Engineer: The binder covers a mostly loop-built surface of a flavin reductase-like protein from Eubacteriales.

The target sequence is MNYDGLSKLGYGVYLVGAPDGKGGGNALLANLVMQVSSEPLMACVCIGKENLTHDQIAAAGKFNISVVGEMADMEFLQLFGFSSGRDTDKLAQTENRDYNGFPTVVQNCVALLECEVTGQTDCGASTVYFANVLSTRTLAPGKAMTSAYYHDVMEGKASQKAPAWAARYEK

The starting design, a 73-residue minibinder, is MSEKLRKKKEKFAIMFLHYLLEMPPEADEEDAKKLVRAFEEVLAAEDEEEFEKRKKKFKEAQRELTRKYYLRQ

Structure prediction before any mutation:
């Protein structure tokens, strides 16, 4: 199959966070986040089933979205891309605050959304979680990072060869 | 100056421009001056080692200002 058309889809860069079940939090670097409704205010996230964050969202019924800003550097992004088996440790290495009842990354992010799951849909290798957006807030001035910015300006080398763009941020 | 250093400075300046455009109008003038001075020091770096060192100092100042106006309310 020719996947070139999929590379034309535009994405942001986000950290999707959830309670870790141990009184702390976890975060996953992700692209597949979008607002799905203005009334009620709703968003969704698409999370690969192999990610610990997938199970943490399912168990907690909630998650937070930290919108990564252009101030983030490759070292920061790589922390979340290389530590998949130790997700709790990577969040503890960052500036974080409690939102929605669990520690959430605020470092290098321009906005934060607190979300409560209302439903989910099985998408084979992933799950889409639908959620009410309980609150939004600005965390810093500056522009949100896009996948285009990551590749064109930061010269990021995360592979775009995978059929699902979220997979390149799971590692 | 090398092309690699020039590109790094251009990327850095774009990020800061976007940051400044969204700074709150009520930001204290001395806070803004301090951040601009740190930015100017980064642009004045003559090699990549000095650029990275000064950028780290700038990022610390940027984070302090972010905490003051966005994270401590």
């Amino acid at each position: 199959m020719n996947y070139d058309g999929l590379s034309k889809l535009g994405y942001g860069v986000y950290l999707v966070g959830a309670p870790d079940g141990k009184g702390g939090g976890n975060a996953l670097l992700a692209n597949l986040v979008m607002q799905v409704s203005s009334e009620p205010l709703m968003a969704c996230v698409c999370i690969g089933k192999e990610n610990l964050t997938h199970d943490q969202i399912a168990a907690a019924g909630k998650f937070n979205i930290s919108v990564v800003g252009e101030m983030a550097d490759m070292e920061f992004l790589q922390l979340f891309g290389f530590s998949s088996g130790r997700d709790t440790d990577k969040l503890a290495q960052t500036e974080n605050r409690d939102y929605n009842g669990f520690p959430t990354v605020v470092q290098n992010c321009v906005a934060l959304l607190e979300c409560e799951v209302t439903g989910q849909t099985d998408c084979g290798a992933s799950t889409v979680y639908f959620a009410n957006v309980l609150s939004t807030r600005t965390l810093a001035p500056g522009k949100a990072m896009t996948s285009a910015y990551y590749h064109d300006v930061m010269e990021g080398k995360a592979s775009q060869k995978a059929p699902a763009w979220a997979a390149r941020y799971e590692k | 100056m090398s092309e690699k250093l020039r590109k790094k400075k251009e990327k850095f300046a774009i990020m800061f421009l976007h940051y400044l455009l969204e700074m709150p109008p009520e930001a204290d003038e001395e806070d803004a001056k301090k951040l601009v001075r740190a930015f100017e020091e980064v642009l004045a770096a003559e090699d990549e080692e000095e650029f990275e060192k000064r950028k780290k100092k700038f990022k610390e100042a940027q984070r302090e200002l972010t905490r003051k106006y966005y994270l401590r309310q």

How do they meet?

Analyst: The binder's first and third helices lie against target loops around Glu70, Glu95 and Pro141, and reach a target helix at Val153. All structures and binding effects here are computed predictions, with no laboratory measurement behind them.

Engineer: The first trial combines p.His18Glu, p.Lys59His and p.Leu71Phe. Does it bind more or less avidly than the start?

Analyst: Less avidly, by prediction, with no reliable pose. Originally, binder His18 hydrogen-bonds to target Glu70, Lys59 pairs with target Asp73, and Leu71 rests against target Val106 and Leu139. Glutamate might repel Glu70, and histidine is usually uncharged, but no substitution can be blamed individually. The start remains the running best.

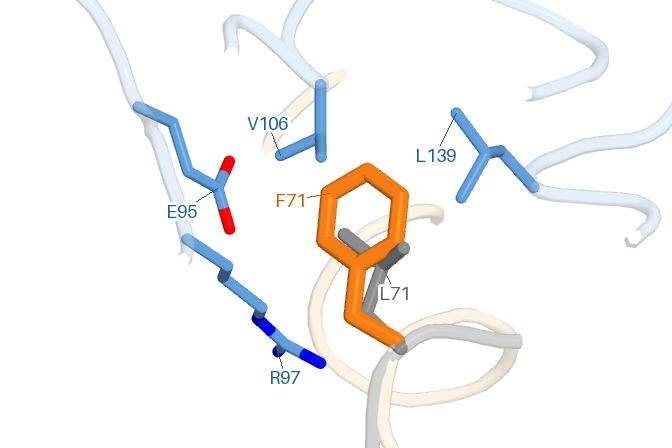
Binder p.Leu71Phe near target Glu95, Arg97, Val106 and Leu139, with the old side chain gray, the new orange and target residues blue. Only one of the repeated predictions is pictured each time, with dashes for its possible hydrogen bonds; the text goes by what most predictions agree on, which may be fewer bonds.

Engineer: How does the variant with p.Lys11Tyr, p.Glu22Ala and p.Gln62Leu stack up against the running best?

Analyst: Behind it in predicted binding, and its placement is uncertain. Binder Lys11 normally contacts target Val153, Gln62 grazes target Met71, and Glu22 lies along target Pro141 and Gly142, hydrogen-bonding to the latter's backbone. Alanine's side chain cannot make that bond, though the cause remains open.

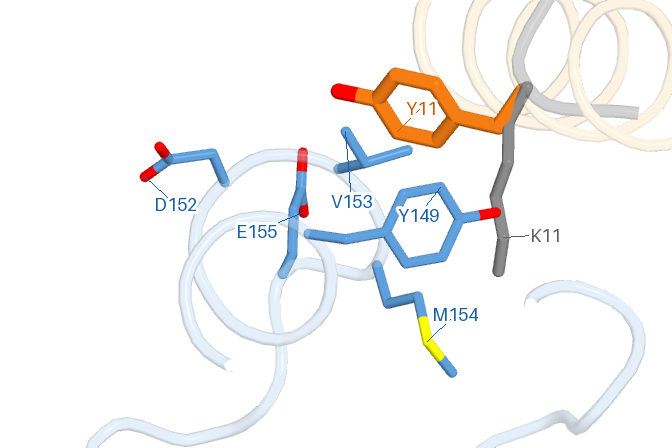
Binder p.Lys11Tyr near target Tyr149, Val153 and Glu155.

Engineer: Is p.Tyr19Arg with p.Lys59Asp favourable for binding?

Analyst: Unfavourable, the prediction says, and no dependable pose emerges. The binder gives up an aromatic ring against target Pro141, and puts a negative charge where its lysine paired with target Asp73. Either could hurt.

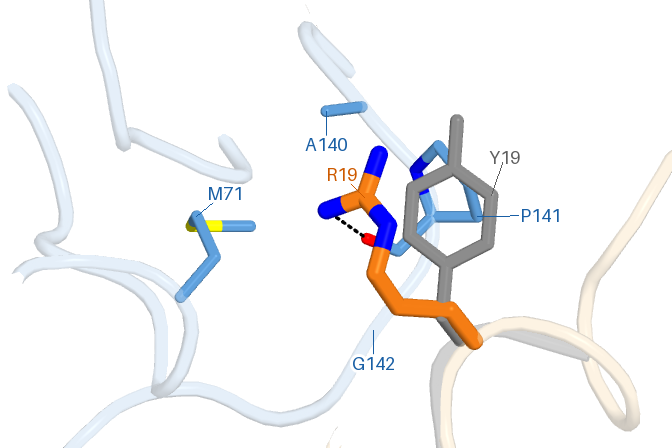
Binder p.Tyr19Arg near target Met71, Pro141 and Gly142.

Engineer: Do p.Glu22Pro and p.Met23Phe leave affinity intact?

Analyst: No, predicted affinity drops, and the binder has no settled position. Proline may distort the end of its first helix, beside target Gly142. Phenylalanine also adds bulk where Met23 only skims target Pro141.

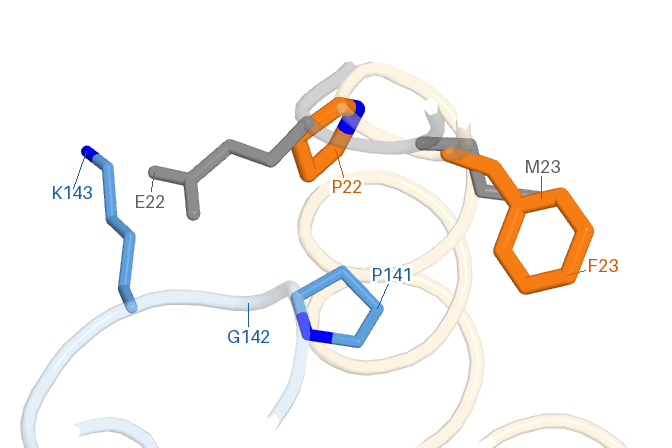
Binder p.Glu22Pro and p.Met23Phe near target Pro141, Gly142 and Lys143.

Engineer: With p.Glu22Tyr, p.Arg67Tyr and p.Leu71Arg, is binding tighter or looser?

Analyst: Neither; it is modelled as about the same, so the start stays. Binder Tyr22 lies against target Gly142 and Lys143 without the old hydrogen bond. Tyr67 trades a salt bridge to target Glu95 for a hydrogen bond, and removes a positive charge near target Arg97. Arg71 now pairs with Glu95 and hydrogen-bonds to the target backbone at Val106 and Leu139. Elsewhere, binder Lys11 gains a salt bridge to target Glu155, while Arg63 leaves target Gln107. Gains and losses may cancel.

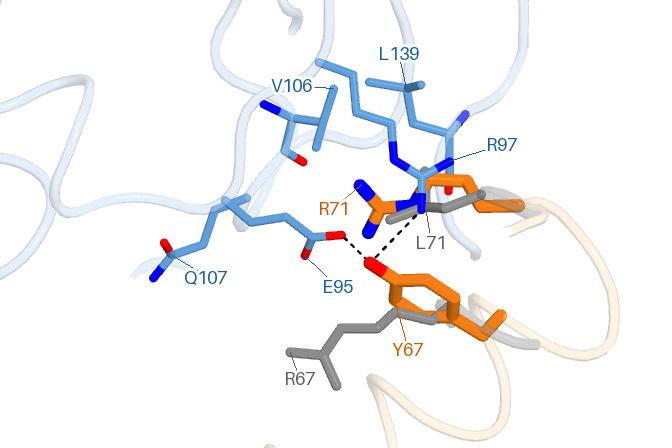
Binder p.Leu71Arg and p.Arg67Tyr near target Glu95, Arg97, Val106 and Leu139.

Engineer: What is the expected outcome of p.Lys11Arg, p.Tyr19Phe and p.Ala38Leu?

Analyst: Probably improved binding, and all three carry forward. Binder Arg11 keeps the contact with target Val153 and adds a hydrogen bond to its backbone. Phe19 still covers target Pro141, suggesting the hydroxyl is dispensable. Position 38, in the second helix, has no persistent target contact either way. The new bond is a plausible contributor, but is not isolated.

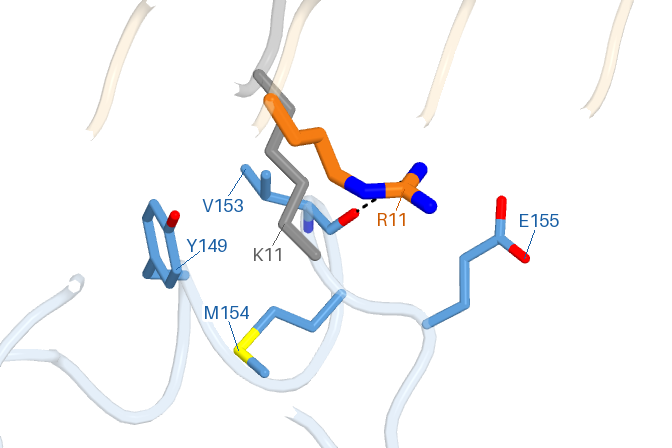
Binder p.Lys11Arg near target Tyr149, Val153 and Glu155.

Engineer: Does the p.Glu22Ser variant bind more or less avidly?

Analyst: About equally, as computed, so the running best keeps glutamate. Serine preserves the contacts with target Pro141 and Gly142, including the backbone hydrogen bond, and binder Met23 settles against Pro141. A negative charge seems unnecessary here.

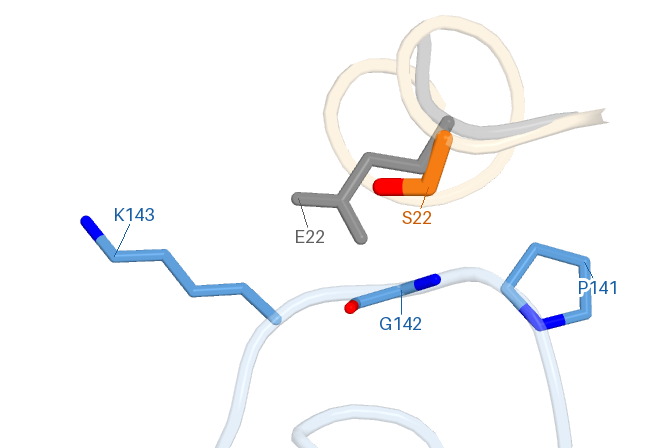
Binder p.Glu22Ser near target Pro141, Gly142 and Lys143.

Engineer: How does p.Leu71Arg alone stack up?

Analyst: It is predicted to fall behind, without a trustworthy pose. Leucine suits the hydrophobic target residues Val106 and Leu139. Arginine was tolerated earlier, in a different background that included Tyr67. With binder Arg67 present and target Arg97 nearby, it may crowd positive charges together.

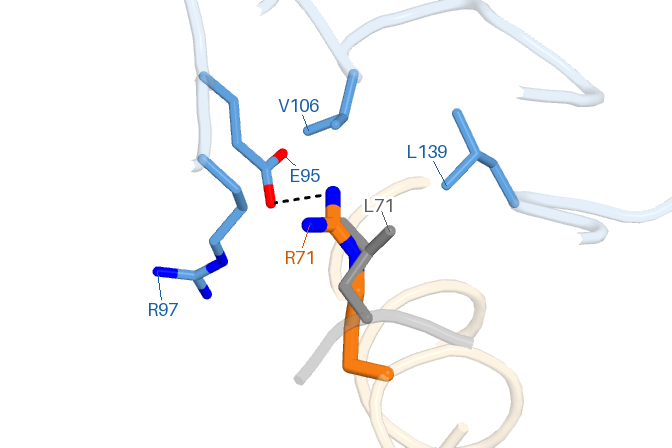
Binder p.Leu71Arg near target Glu95, Arg97, Val106 and Leu139.

Engineer: Is p.Arg11Leu with p.Leu71Gln favourable?

Analyst: Unfavourable for predicted binding, and the docking is uncertain. Leucine's side chain cannot hydrogen-bond to target Val153, and glutamine brings a polar amide to target Val106 and Leu139. Their effects cannot be separated.

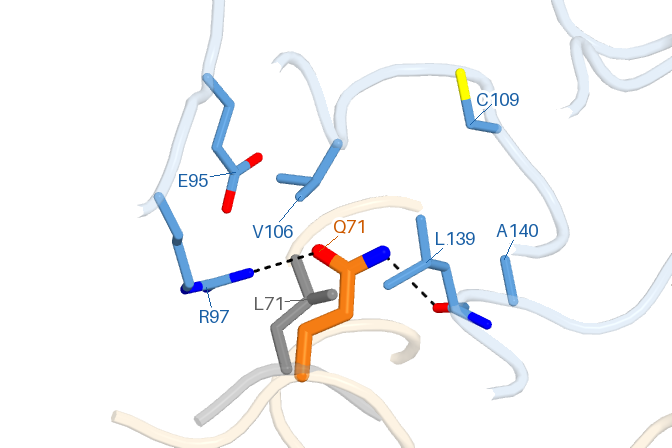
Binder p.Leu71Gln near target Glu95, Val106 and Leu139.

Engineer: Does affinity hold with p.His18Glu and p.Tyr70His?

Analyst: No, predicted affinity drops sharply, with no convincing pose. Binder Tyr70 spans target Thr138 through Pro141, which the smaller, more polar histidine may cover poorly. Glutamate at binder position 18 again risks repelling target Glu70.

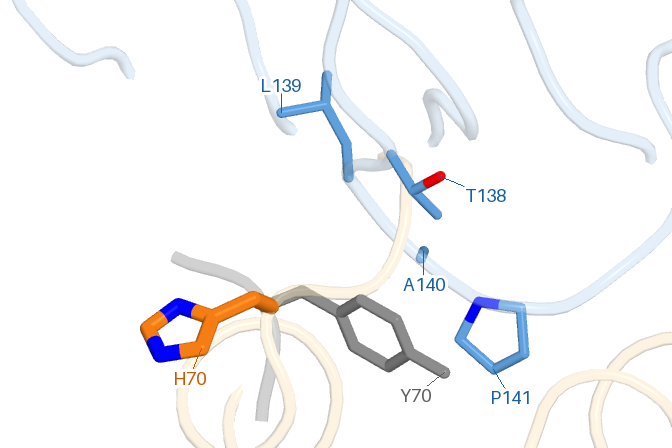
Binder p.Tyr70His, laid onto the earlier design's pose, near target Thr138, Leu139, Ala140 and Pro141.

Engineer: Do p.His18Thr and p.Gln73Phe make binding tighter or looser?

Analyst: Much looser in the prediction, and the arrangement is unresolved. Threonine may be too short to reach target Glu70 and Lys143 as histidine does. The binder's terminal Gln73 only brushes target Arg97, so position 18 is the likelier cause, though it never changes alone.

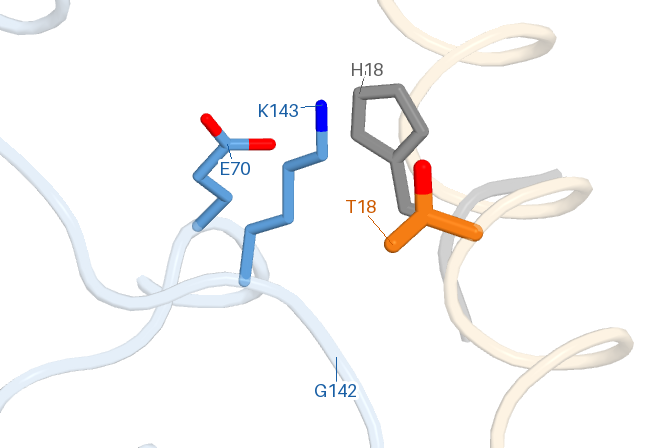
Binder p.His18Thr near target Glu70, Gly142 and Lys143.

Engineer: What is expected from p.Met23Leu and p.Arg72Asp?

Analyst: Probably much improved binding, making this the running best. Binder Leu23 only skims target Pro141, like the methionine before it. Arg72, in the binder's tail, had no lasting target contact, whereas Asp72 forms a salt bridge with target Arg97. The charge reversal is the natural explanation, although leucine may contribute.

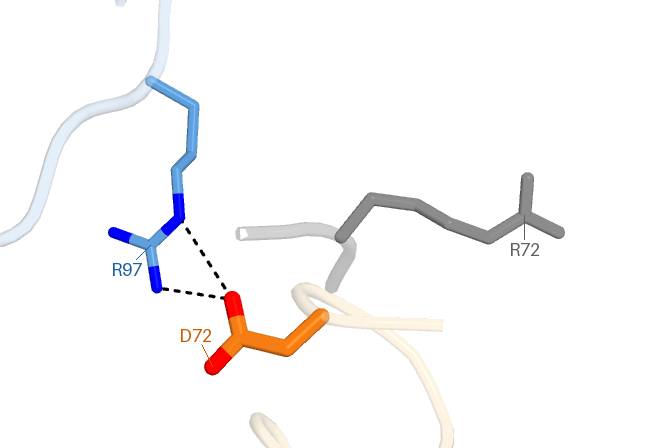
Binder p.Arg72Asp near target Arg97.

Engineer: Does p.Thr66Ile bind more or less avidly?

Analyst: More avidly, by prediction, and it is kept. Both residues sit against target Ala140 from the binder's third helix. Isoleucine replaces a hydroxyl with more hydrocarbon, which presumably suits alanine's nonpolar surface. Here the gain belongs to a single substitution.

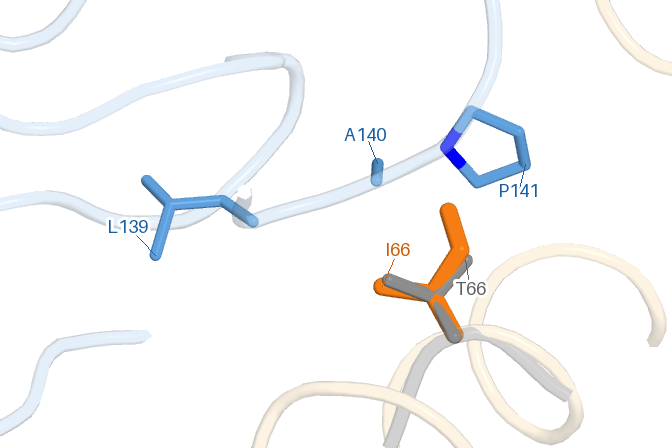
Binder p.Thr66Ile near target Leu139, Ala140 and Pro141.

Engineer: How do p.Glu22His, p.Lys59Arg and p.Asp72Glu together stack up?

Analyst: Far behind in modelled binding. Binder His22 stays against the target loop but loses the hydrogen bond to Gly142. Arg59 retains a hydrogen bond that Lys59 now makes to the backbone of target Met71, but loses the salt bridge to Asp73. Glu72 merely grazes target Arg97, and binder Leu71 loses a contact with target Glu95. Keeping a charge does not guarantee keeping its salt bridge, perhaps because reach and shape matter too.

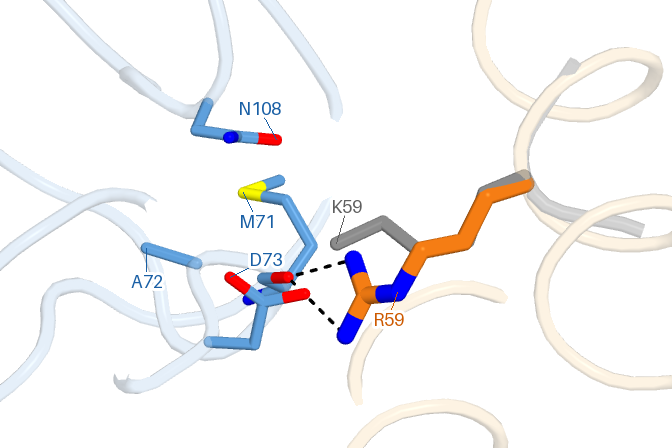
Binder p.Lys59Arg near target Met71, Asp73 and Asn108.

Engineer: Is p.Met15Leu with p.Glu22Arg favourable?

Analyst: Strongly unfavourable, as computed. Binder Met15 touches target Glu70 and Met71, while the shorter leucine reaches only Glu70. Arg22 loses the hydrogen bond to target Gly142, and binder His18 loses its own to Glu70. The Tyr22 variant lacked the Gly142 bond yet stayed level, so that loss alone may not explain this.

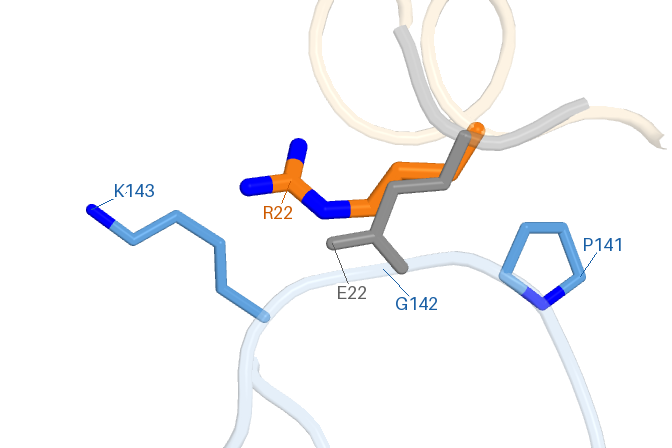
Binder p.Glu22Arg near target Pro141, Gly142 and Lys143.

Engineer: Do p.Arg11Lys and p.Lys59Phe preserve affinity?

Analyst: No, it is predicted to drop. Binder Lys11 touches target Tyr149 and Val153, whereas Arg11 in the running best simply rests on Val153. Phe59 gives up both the hydrogen bond to target Met71 and the salt bridge to Asp73, and binder Arg63 loses its salt bridge to target Glu95. Those polar losses offer the likelier explanation.

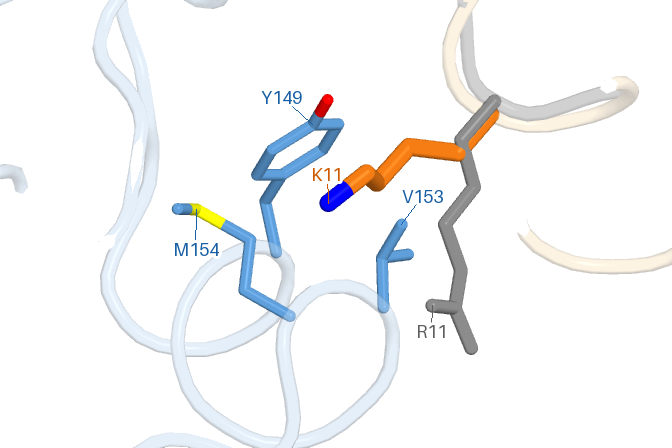
Binder p.Arg11Lys near target Tyr149, Val153 and Met154.

Engineer: With p.Leu21Glu and p.Ala27Val, is binding tighter or looser?

Analyst: Tighter, by prediction, so both are kept. Binder position 21 is in the first helix and 27 in the following loop. Neither touches the target consistently before or after, so the contacts do not explain the gain.

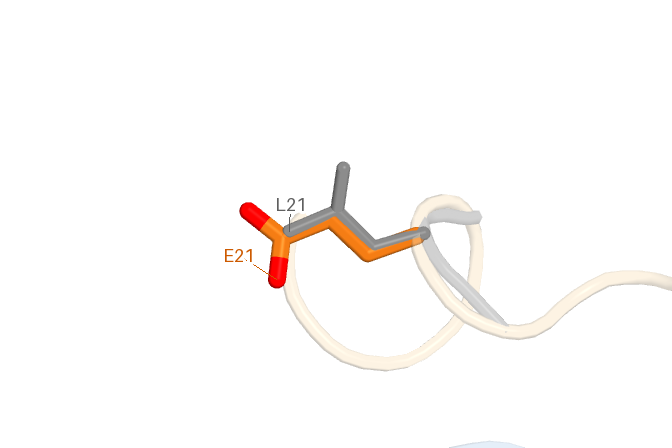
Binder p.Leu21Glu, with no target residue close enough to be drawn.

Engineer: Which design is best overall?

Analyst: That last one, with a confidently modelled interface and far better predicted binding than the start. It carries p.Lys11Arg, p.Tyr19Phe, p.Leu21Glu, p.Met23Leu, p.Ala27Val, p.Ala38Leu, p.Thr66Ile and p.Arg72Asp.

Its sequence is MSEKLRKKKERFAIMFLHFLEELPPEVDEEDAKKLVRLFEEVLAAEDEEEFEKRKKKFKEAQRELIRKYYLDQ

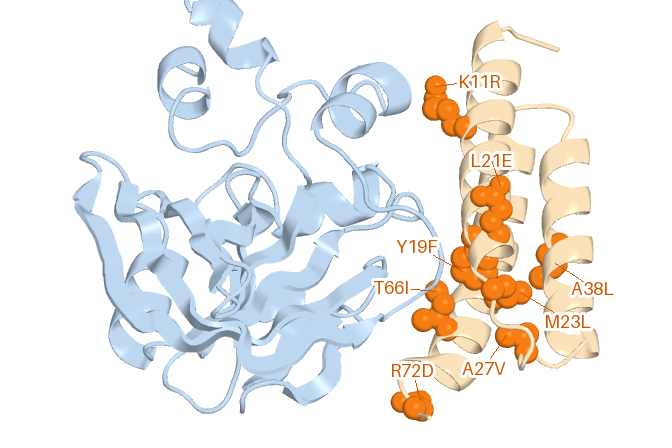
The whole final complex, with the target pale blue, the binder pale orange and side chains that differ from the start as orange spheres.

Engineer: What does this target want from a binder?

Analyst: The predictions favor nonpolar and aromatic side chains over the target's Thr138 to Pro141 stretch: binder Phe19, Ile66, Tyr70 and Leu71, the last also reaching target Val106. Binder Met15 spans target Glu70 and Met71.

Around these, they favor well-placed polar partners: binder Arg11 for the backbone of target Val153, His18 for Glu70, glutamate or serine at 22 for the Gly142 backbone, Arg63 and Arg67 for Glu95, and Asp72 for Arg97. Lysine is preferred at binder position 59, where it bonds to the backbone of target Met71, although its salt bridge to Asp73 is absent from the final model.

They argue against acids facing target Glu70 or Asp73, proline at binder position 22, replacing His18 or Tyr70, and arginine at 71 while Arg67 remains. Most of these cautions rest on combined substitutions, so they are less certain than the preference for isoleucine over threonine at binder position 66.